# Substitutions at the interface between an antibody Fv and a BON domain protein

The target is a BON domain protein from Collimonas fungivorans.

Target sequence: MAGNPPSAAVSTAVDDSIITAKVKAGLLHSGDLKNLDLQVQTQNHEVTLSGFADNRAQVDTSIVVAKAVDRVTSVVNHIVIKK

Starting Fv, with each chain numbered sequentially: VH: EVQLVQSGAEVKKPGASVKVSCKASGYIFFLSNNYWVRQAPGQGLEWIGEIDFFLGITNFNEKFKSRATLTVDTSTSTAYLELSSLRSEDTAVYYCARIFATAYWGQGTLVTVSS VL: DIQMTQSPSSLSASVGDRVTITCKASQNIDKFLAWFQQKPGKAPKGLIYSANKLQSGVPSRFSGSGSGTDFTLTISSLQPEDFATYYCQQESPRPVTFGQGTKVEIK

A model of the two together, with the target as the first chain:
């Protein structure tokens, strides 16, 4: 290449798509989590988790799954615990 | 609890190969890349490469690219580094690691290369 | 490749001191900078990721700051268990590169 660094915006978009896919796969792989209706959105390396869980342990595990993915810089929890 | 447990120390002669294992537990194996780093006695750290299990790709430090092979056995959650054509300057502690938000390092594997 | 330069290479300090270690990248690495601690004969332990975020279980006396090319690790009040070598690590882009280390010794 002619010495210009790669565009940060393009790199971020590719990373966000891969992060989303990995987080979703991790949630589906987790026995306690795979039957939950959780939503995953990634923007600029920040993962937002939303949807419903039965208890706090499921929420905490979902956050741990998201944080385990490379290049995740933060996780925002919007998961609602059903009564 | 996350753990990375590596195979034991190895003594090798110049020209041989070594294969170091790194067994993961306490997290979903494919979520984070497996990184390999070495540290020669009394010296700093040097990145060898990484394997992305989800994408099925590897990335190498150019210094090691021709001699290093990274593989994974997903059924045992074990990653492997194989380094060939060993020289005395390859004597080091070899670490496997995860980095970014959930950083963990294996205990290290001493590889000694001597005549 | 991105060169990471730490300073100082070593320092002597007493328990209770505020310790500051700097790390300079040869190119802009945004916020992709980590700090880790290593004691003799032990594996490294992560402290900071994304320039300023604490790893789980790391005491709050550790903090990181900076972005772009100039980064700082601060230990607000040095404890006996903090005498170690500290490394900065550039996390992206590849290849991953490390600072040469800063040894923090008891005065």
């Amino acid at each position: 290449m002619a010495g210009n660094p790669p565009s940060a915006a393009v790199s971020t978009a590719v990373d966000d798509s891969i992060i989303t896919a990995k987080v979703k796969a991790g949630l589906l792989h987790s026995g306690d989590l795979k039957n939950l209706d959780l939503q995953v959105q990634t923007q600029n390396h920040e993962v937002t988790l939303s949807g419903f869980a039965d208890n706090r342990a499921q929420v905490d595990t979902s956050i741990v799954v998201a944080k385990a993915v490379d290049r995740v810089t933060s996780v925002v929890n919007h998961i609602v615990i059903k009564k | 609890e996350v753990q990375l447990v590596q195979s034991g120390a190895e003594v090798k002669k110049p020209g041989a190969s070594v294969k170091v294992s790194c067994k993961a537990s306490g997290y979903i194996f494919f979520l984070s890349n497996n990184y390999w780093v070495r540290q020669a006695p009394g010296q700093g750290l040097e990145w060898i490469g990484e394997i992305d299990f989800f994408l099925g790709i590897t990335n190498f430090n150019e210094k090691f690219k021709s001699r290093a092979t990274l593989t994974v056995d997903t059924s045992t959650s074990t990653a492997y580094l194989e380094l060939s054509s060993l020289r005395s300057e390859d004597t080091a502690v070899y670490y496997c690691a995860r980095i970014f938000a959930t950083a963990y390092w294996g205990q290290g594997t001493l590889v000694t290369v001597s005549s | 490749d991105i060169q990471m330069t730490q300073s100082p290479s070593s320092l002597s300090a007493s328990v209770g001191d505020r310790v500051t270690i700097t790390c300079k990248a040869s190119q802009n690495i945004d916020k992709f900078l980590a700090w880790f601690q290593q004691k003799p004969g032990k594996a490294p332990k992560g402290l900071i990721y994304s320039a300023n975020k604490l790893q789980s279980g790391v005491p709050s006396r550790f903090s990181g700051s900076g972005s772009g090319t100039d980064f700082t690790l601060t230990i607000s009040s040095l404890q006996p268990e903090d005498f170690a070598t500290y490394y900065c690590q550039q996390e992206s882009p590849r290849p991953v590169t490390f600072g040469q280390g800063t040894k923090v010794e008891i005065k």

All structures and outcomes here come from a structure prediction model rather than from measurement, and real binding may differ.

## The light-chain edge and the target's helices

The first mutant, VL F32N in CDR-L1, is less likely to bind than the starting design, by the model. VL Phe32 rests against target His45, whereas the smaller, polar asparagine only grazes target Thr73. VL Lys31 also loses its packing on Thr73, and VH Asn33 its hydrogen bond to target Asp70. Asparagine seems too small to cover this patch of target loops, and phenylalanine stays.

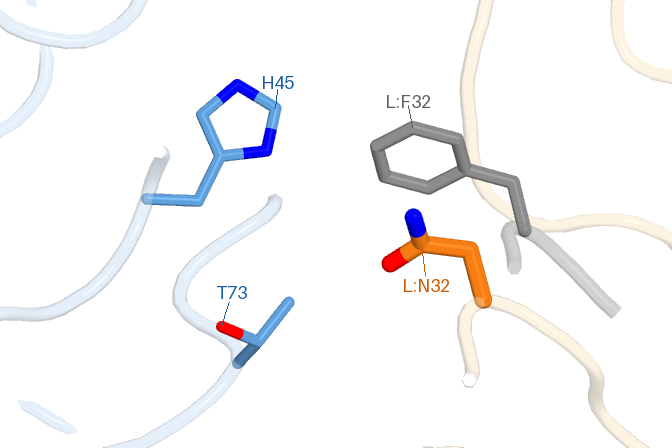
VL F32N beside target His45 and Thr73, with the old side chain in gray, the new one in orange and target residues in blue. Dashes in these pictures mark polar contacts in a single prediction; the text follows the consensus of the predictions, so the two can differ.

VH T102F, in CDR-H3, leaves the predicted likelihood of binding about the same. The threonine hardly reaches the helical target residues Lys67 and Ala68, and the ring packs against both. Meanwhile VH Phe30, Leu31 and Phe54 lose contact with target Ala25, Val69 and Ala21, respectively. The gain may be offset by these losses, and the substitution is not kept.

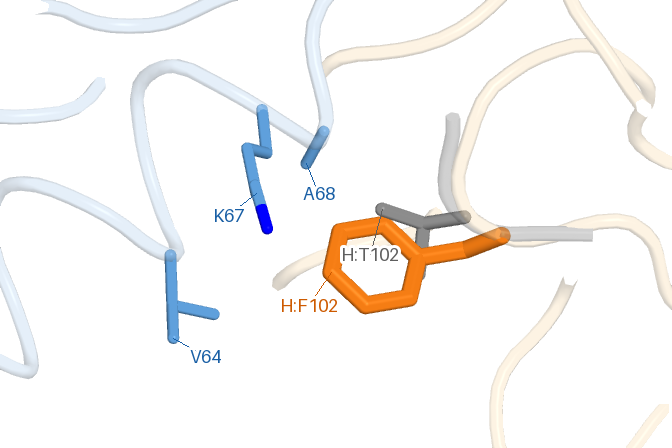
VH T102F with target Val64, Lys67 and Ala68.

With VH F54W in CDR-H2, the model finds the Fv about as likely to bind as before. Phenylalanine lies on target Ala21 and Lys22, while tryptophan holds only Lys22. The backbones of VH Leu31 and VL Glu91 gain hydrogen bonds to target Asp70 and Arg71, respectively, and VL Lys31 leaves target Thr73. The larger ring appears tolerated without benefit, so Phe54 remains.

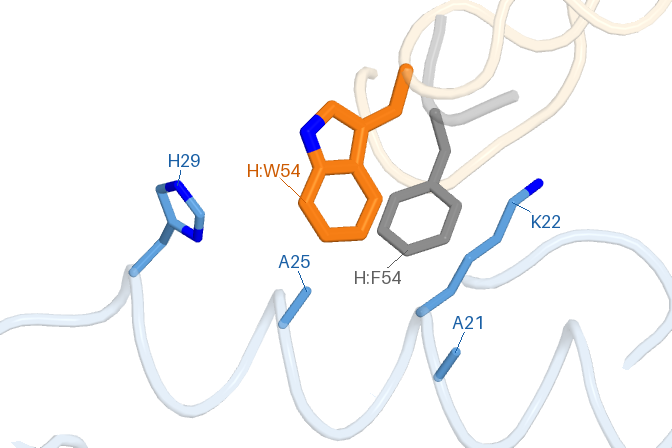
VH F54W with target Ala21, Lys22, Ala25 and His29.

The CDR-H1 double mutant VH L31F/Y35F is predicted to be far less likely to bind. VH Leu31 fits against target Val65, Ala68 and Val69, and its bulkier replacement trades Val69 for Gly26. Removing the hydroxyl of VH Tyr35 removes a hydrogen bond to target Asp70 and leaves the ring only lightly in contact. VH Phe30 also loses target Ala25, and VH Leu55 moves from target Ile18 to Lys22. Either substitution could be responsible, and neither is kept.

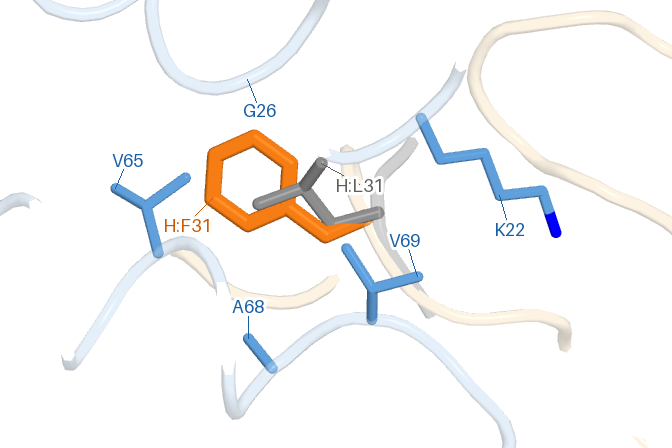
VH L31F with target Lys22, Gly26, Val65, Ala68 and Val69.

## Around target Asp70 and Arg71

VL F32W/R94L makes the Fv more likely to bind, according to the model. Tryptophan retains the contact with target His45 and extends across target Arg71 and Thr73. In CDR-L3, VL Arg94 places a positive charge near that same arginine, whereas the neutral leucine makes no lasting contact. VH Asn33 loses side-chain hydrogen bonds to target Lys22 and Asp70, but VH Glu50 no longer sits close to the like-charged Asp70. Broader packing and reduced repulsion are both plausible causes, which this mutant cannot separate. It becomes the best design so far, and both substitutions are carried forward.

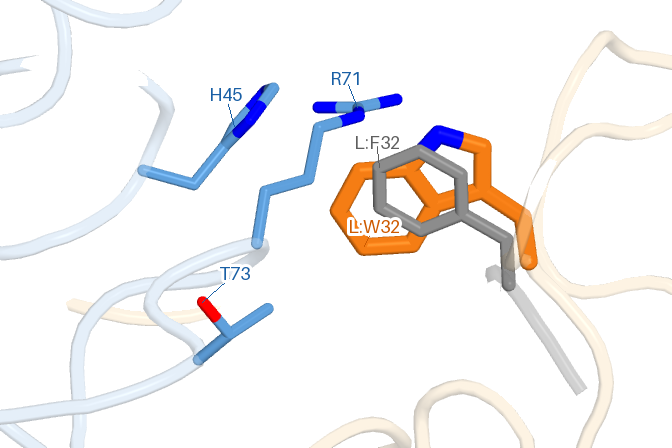
VL F32W with target His45, Arg71 and Thr73.

Adding VH L55I and VL S92A makes no appreciable difference to the modelled chance of binding. In CDR-H2, isoleucine packs against target Ile18 as leucine does. In CDR-L3, alanine skims target Arg71 as serine does. These conservative substitutions preserve the contacts, and neither is adopted.

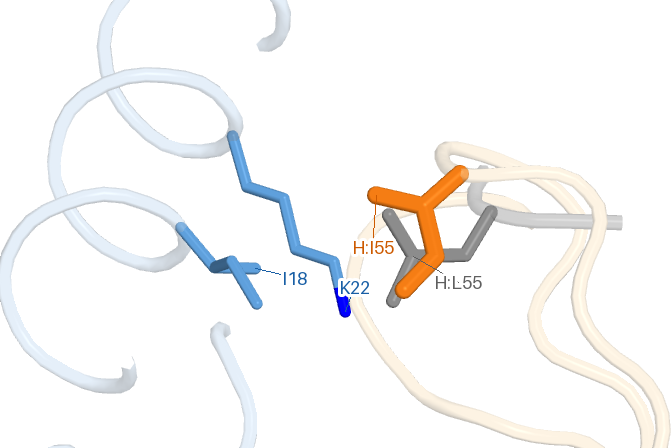
VH L55I with target Ile18 and Lys22.

Binding becomes much less likely in the model when VH F100L is combined with VL K31L. VH Phe100, in CDR-H3, lies against target Asp70 and Arg71, while leucine scarcely reaches Asp70. The leucine at VL position 31 likewise gives up most of the lysine's contact with target Thr73, and VH Leu31 loses target Val65. Both chains thus loosen their hold on the same target loop, which may explain the result. The pair is discarded.

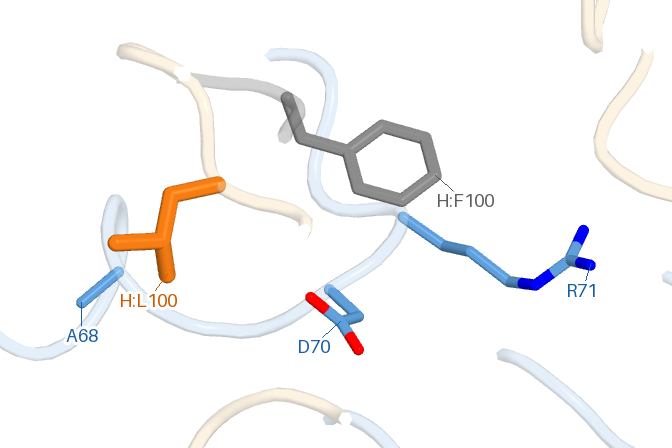
VH F100L with target Ala68, Asp70 and Arg71.

The mutant pairing VH I28L with VL S92D is less likely to bind, by the model. VH Ile28, in CDR-H1, has no stable target contact in the best design so far, and leucine there reaches target Val65. The new aspartate turns a glancing contact with target Arg71 into a salt bridge, while VH Leu55 loses target Ile18. These mostly favorable-looking changes do not readily explain the decline, and neither substitution is retained.

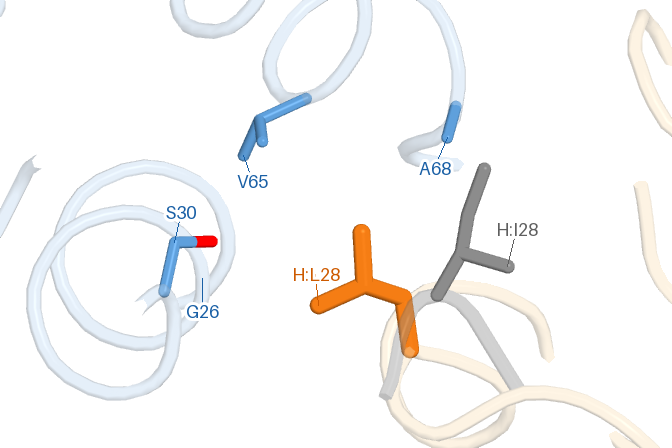
VH I28L with target Gly26, Ser30, Val65 and Ala68.

VH N33H/F100G lowers the predicted likelihood of binding. In CDR-H1, histidine keeps the backbone hydrogen bond to target Asp70 and adds a side-chain bond and packing. Glycine, however, leaves nothing in place of the ring on target Asp70 and Arg71. VH Phe30 and Leu31 lose part of their hold on the target's helices, and VH Asp52 comes near the like-charged Asp70. The losses seem to outweigh anything histidine offers, and the pair is dropped.

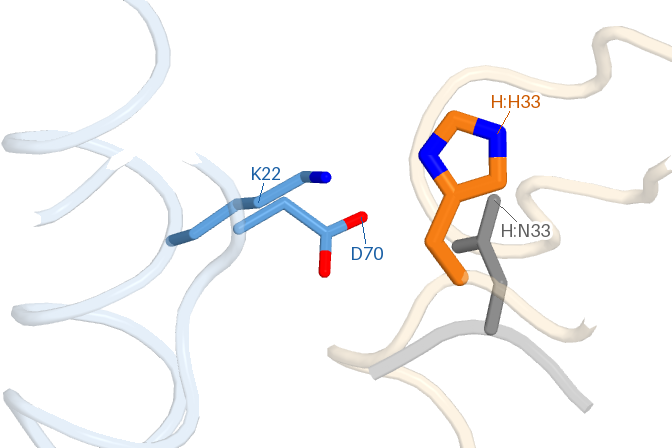
VH N33H with target Lys22 and Asp70.

## CDR-H1 and CDR-L1

On its own, VH I28S leaves the Fv far less likely to bind in the model. Neither isoleucine nor serine touches the target consistently in this comparison, yet VH Leu31 loses target Val65 and VH Leu55 loses target Ile18. The branched hydrophobic side chain may help position the binding loops in a way that a small polar one cannot. Ile28 stays.

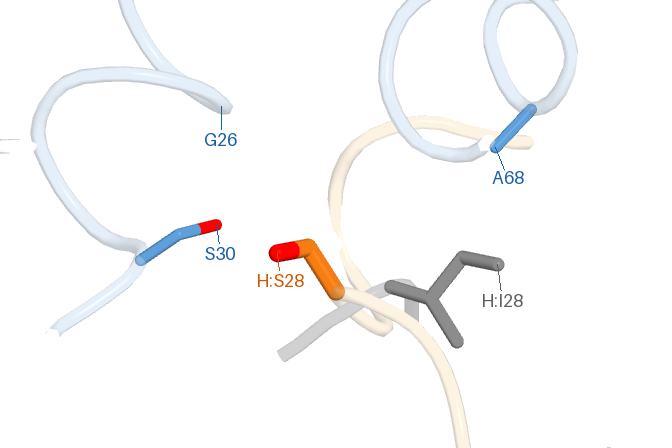
VH I28S with target Gly26, Ser30 and Ala68.

The model rates VL W32D as less likely to bind than the best design so far. Aspartate loses the tryptophan's packing on target His45, Arg71 and Thr73, and forms no salt bridge with the arginine. A new hydrogen bond from VH Ser32 to target Asp70 does not make up for this. Together with VL F32N, the result suggests that this site favors aromatic surface over a short polar group. Trp32 is retained.

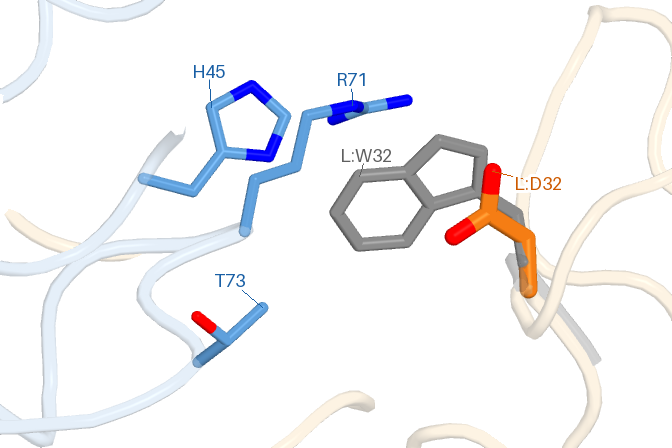
VL W32D with target His45, Arg71 and Thr73.

For VH F30Y, the computed chance of binding falls sharply. VH Phe30 lies across target Ala25, Gly26 and His29, where the small alanine and glycine let a ring approach the helix closely. Tyrosine keeps only His29, perhaps because its hydroxyl is hard to accommodate on this close, largely nonpolar surface. Packing on target Ala68 and Thr73 is also reduced, although VH Asn33 regains a hydrogen bond to target Lys22. The substitution is rejected.

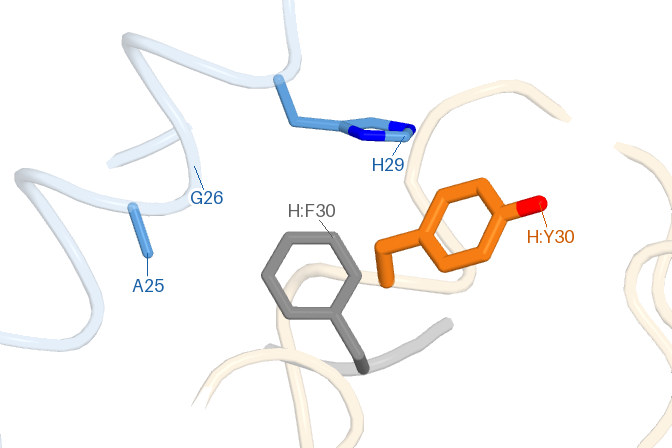
VH F30Y with target Ala25, Gly26 and His29.

VH N34T yields a design that is more likely to bind, by the model. Neither residue makes a lasting contact with the target, so direct contacts do not explain the gain. Position 34 lies between VH Asn33 and Tyr35, which both engage target Asp70, and a β-branched threonine might steady that stretch of backbone. This mutant becomes the best design so far.

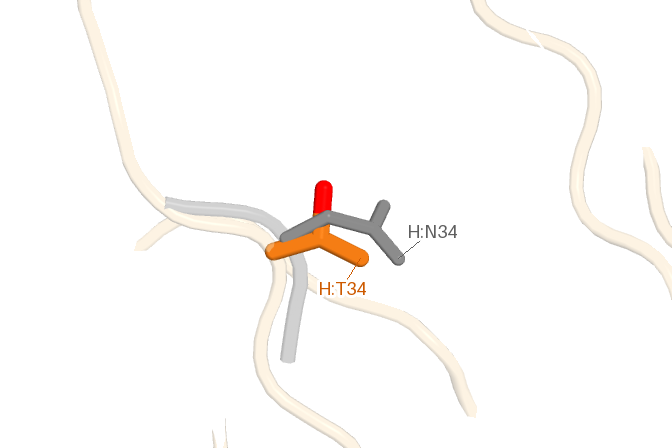
VH N34T, with no target residue close enough to be drawn.

## The heavy-chain loops

The CDR-H3 mutant VH I99G is predicted to be much less likely to bind. Isoleucine and glycine both merely brush target Asp70, and the main changes occur in CDR-H1. VH Ile28, which packs against target Gly26 and His29 in the best design so far, loses both, and VH Phe30 loses target Ala25. VH Ser32 gains a hydrogen bond to the backbone of target Ala68. Ile99 may brace the neighboring loops as flexible glycine cannot, and it is kept.

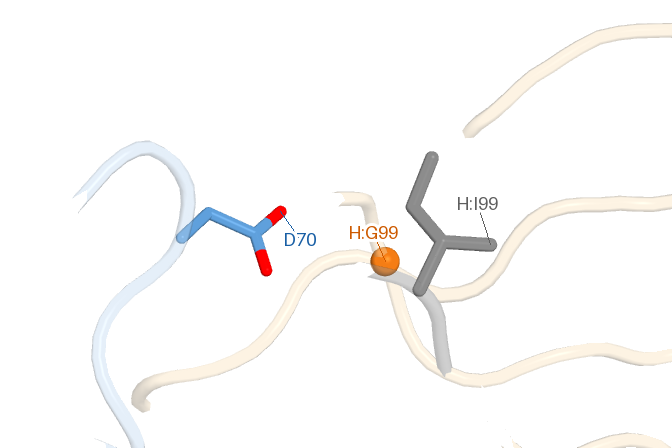
VH I99G with target Asp70.

With VH I28R, modelled binding is far less likely. Arginine abandons the isoleucine's packing on target Gly26 and His29, and the Fv shifts on the target. VH Phe30 loses target Ala25, and VH Phe54 moves from target Ala21 and Lys22 to His29. New hydrogen bonds to target Lys22 and Thr73 do not compensate. Like serine, the long, charged arginine seems unable to fill a hydrophobic role here, and it is not adopted.

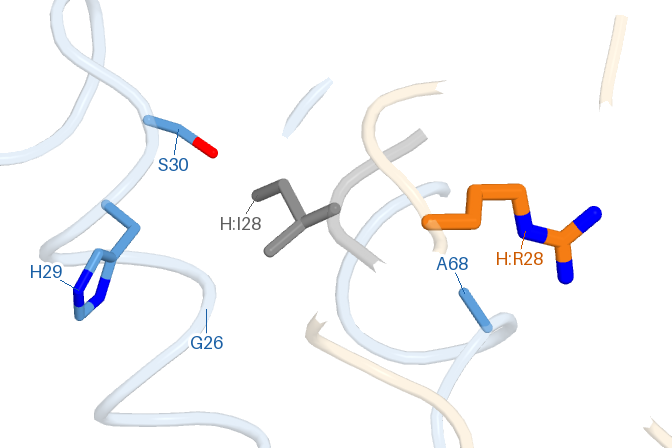
VH I28R with target Gly26, His29, Ser30 and Ala68.

VH D52E, in CDR-H2, reduces the likelihood of binding in the model. Both acids form a salt bridge with target Lys22. With glutamate, however, VH Asn33 loses its packing on target Asp70 and VH Tyr35 its hydrogen bond to that residue, while VH Ser32 gains one. The extra methylene may preserve the charge pair at the cost of the arrangement around Asp70. Aspartate remains.

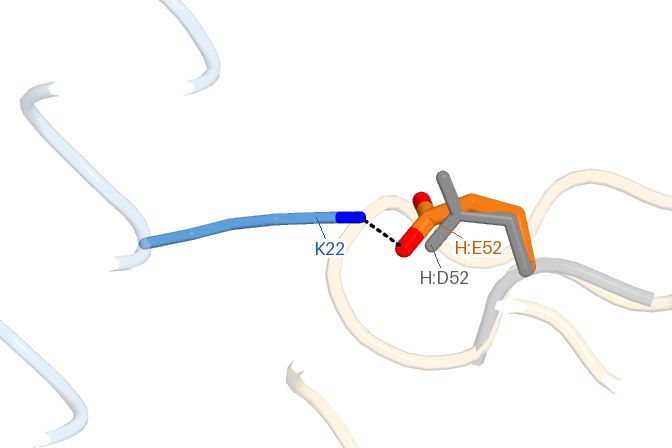
VH D52E with target Lys22.

By the model, VH F100Q is far less likely to bind. Glutamine packs against target Arg71 and hydrogen-bonds to its backbone, but lacks the ring's contact with target Asp70, which VH Ile99 now meets. VH Tyr35 loses its bond to Asp70, VH Leu31 loses target Val65, and VL Trp32 loses target Thr73. Unlike the leucine and glycine mutants, this one isolates position 100, and it suggests that the ring supports contacts well beyond its own. Phe100 stays.

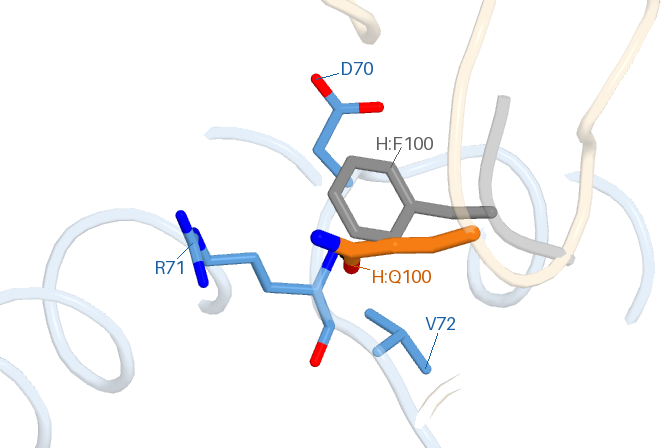
VH F100Q with target Asp70, Arg71 and Val72.

## The interface as a whole

The best design overall carries VH N34T and VL F32W/R94L. The model finds it far more likely to bind than the starting Fv and predicts its interface with confidence.

Final sequence: VH: EVQLVQSGAEVKKPGASVKVSCKASGYIFFLSNTYWVRQAPGQGLEWIGEIDFFLGITNFNEKFKSRATLTVDTSTSTAYLELSSLRSEDTAVYYCARIFATAYWGQGTLVTVSS VL: DIQMTQSPSSLSASVGDRVTITCKASQNIDKWLAWFQQKPGKAPKGLIYSANKLQSGVPSRFSGSGSGTDFTLTISSLQPEDFATYYCQQESPLPVTFGQGTKVEIK

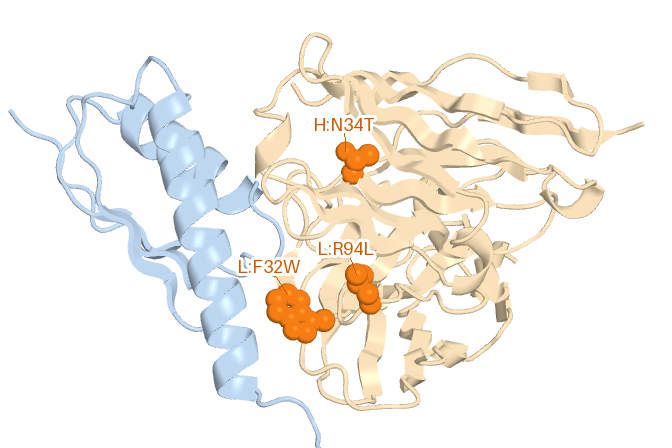
The whole final complex, with the target in pale blue, the binder in pale orange and the side chains that differ from the start as orange spheres.

On the target's helices, the predictions favor closely fitted hydrophobic side chains. VH Ile28 and Phe30 cover the patch formed by target Ala25, Gly26 and His29, and VH Leu31 meets target Val65, Ala68 and Val69. An aromatic residue at VH position 54 lies on target Lys22, and an aliphatic one at position 55 on target Ile18, with conservative changes tolerated at both. Aspartate is preferred to glutamate at VH position 52 for the salt bridge with target Lys22.

On the target's loops, the predictions favor hydrogen bonds flanked by aromatic rings. VH Asn33 and Tyr35 bond to target Asp70, VH Phe100 covers Asp70 and Arg71, and VL Trp32 spans target His45, Arg71 and Thr73. VL Lys31, Ser50 and Lys53 add packing on Thr73. A neutral residue at VL position 94 may help by avoiding repulsion from target Arg71, though it is never tested alone. VH Thr34 and Ile99 are favored despite having little or no direct contact.

The predictions disfavor small or polar replacements at VH positions 28 and 100 and VL position 32, a hydroxyl on VH Phe30, and glycine at VH position 99. In these models, a new hydrogen bond or salt bridge does not improve a design when existing packing is lost along with it.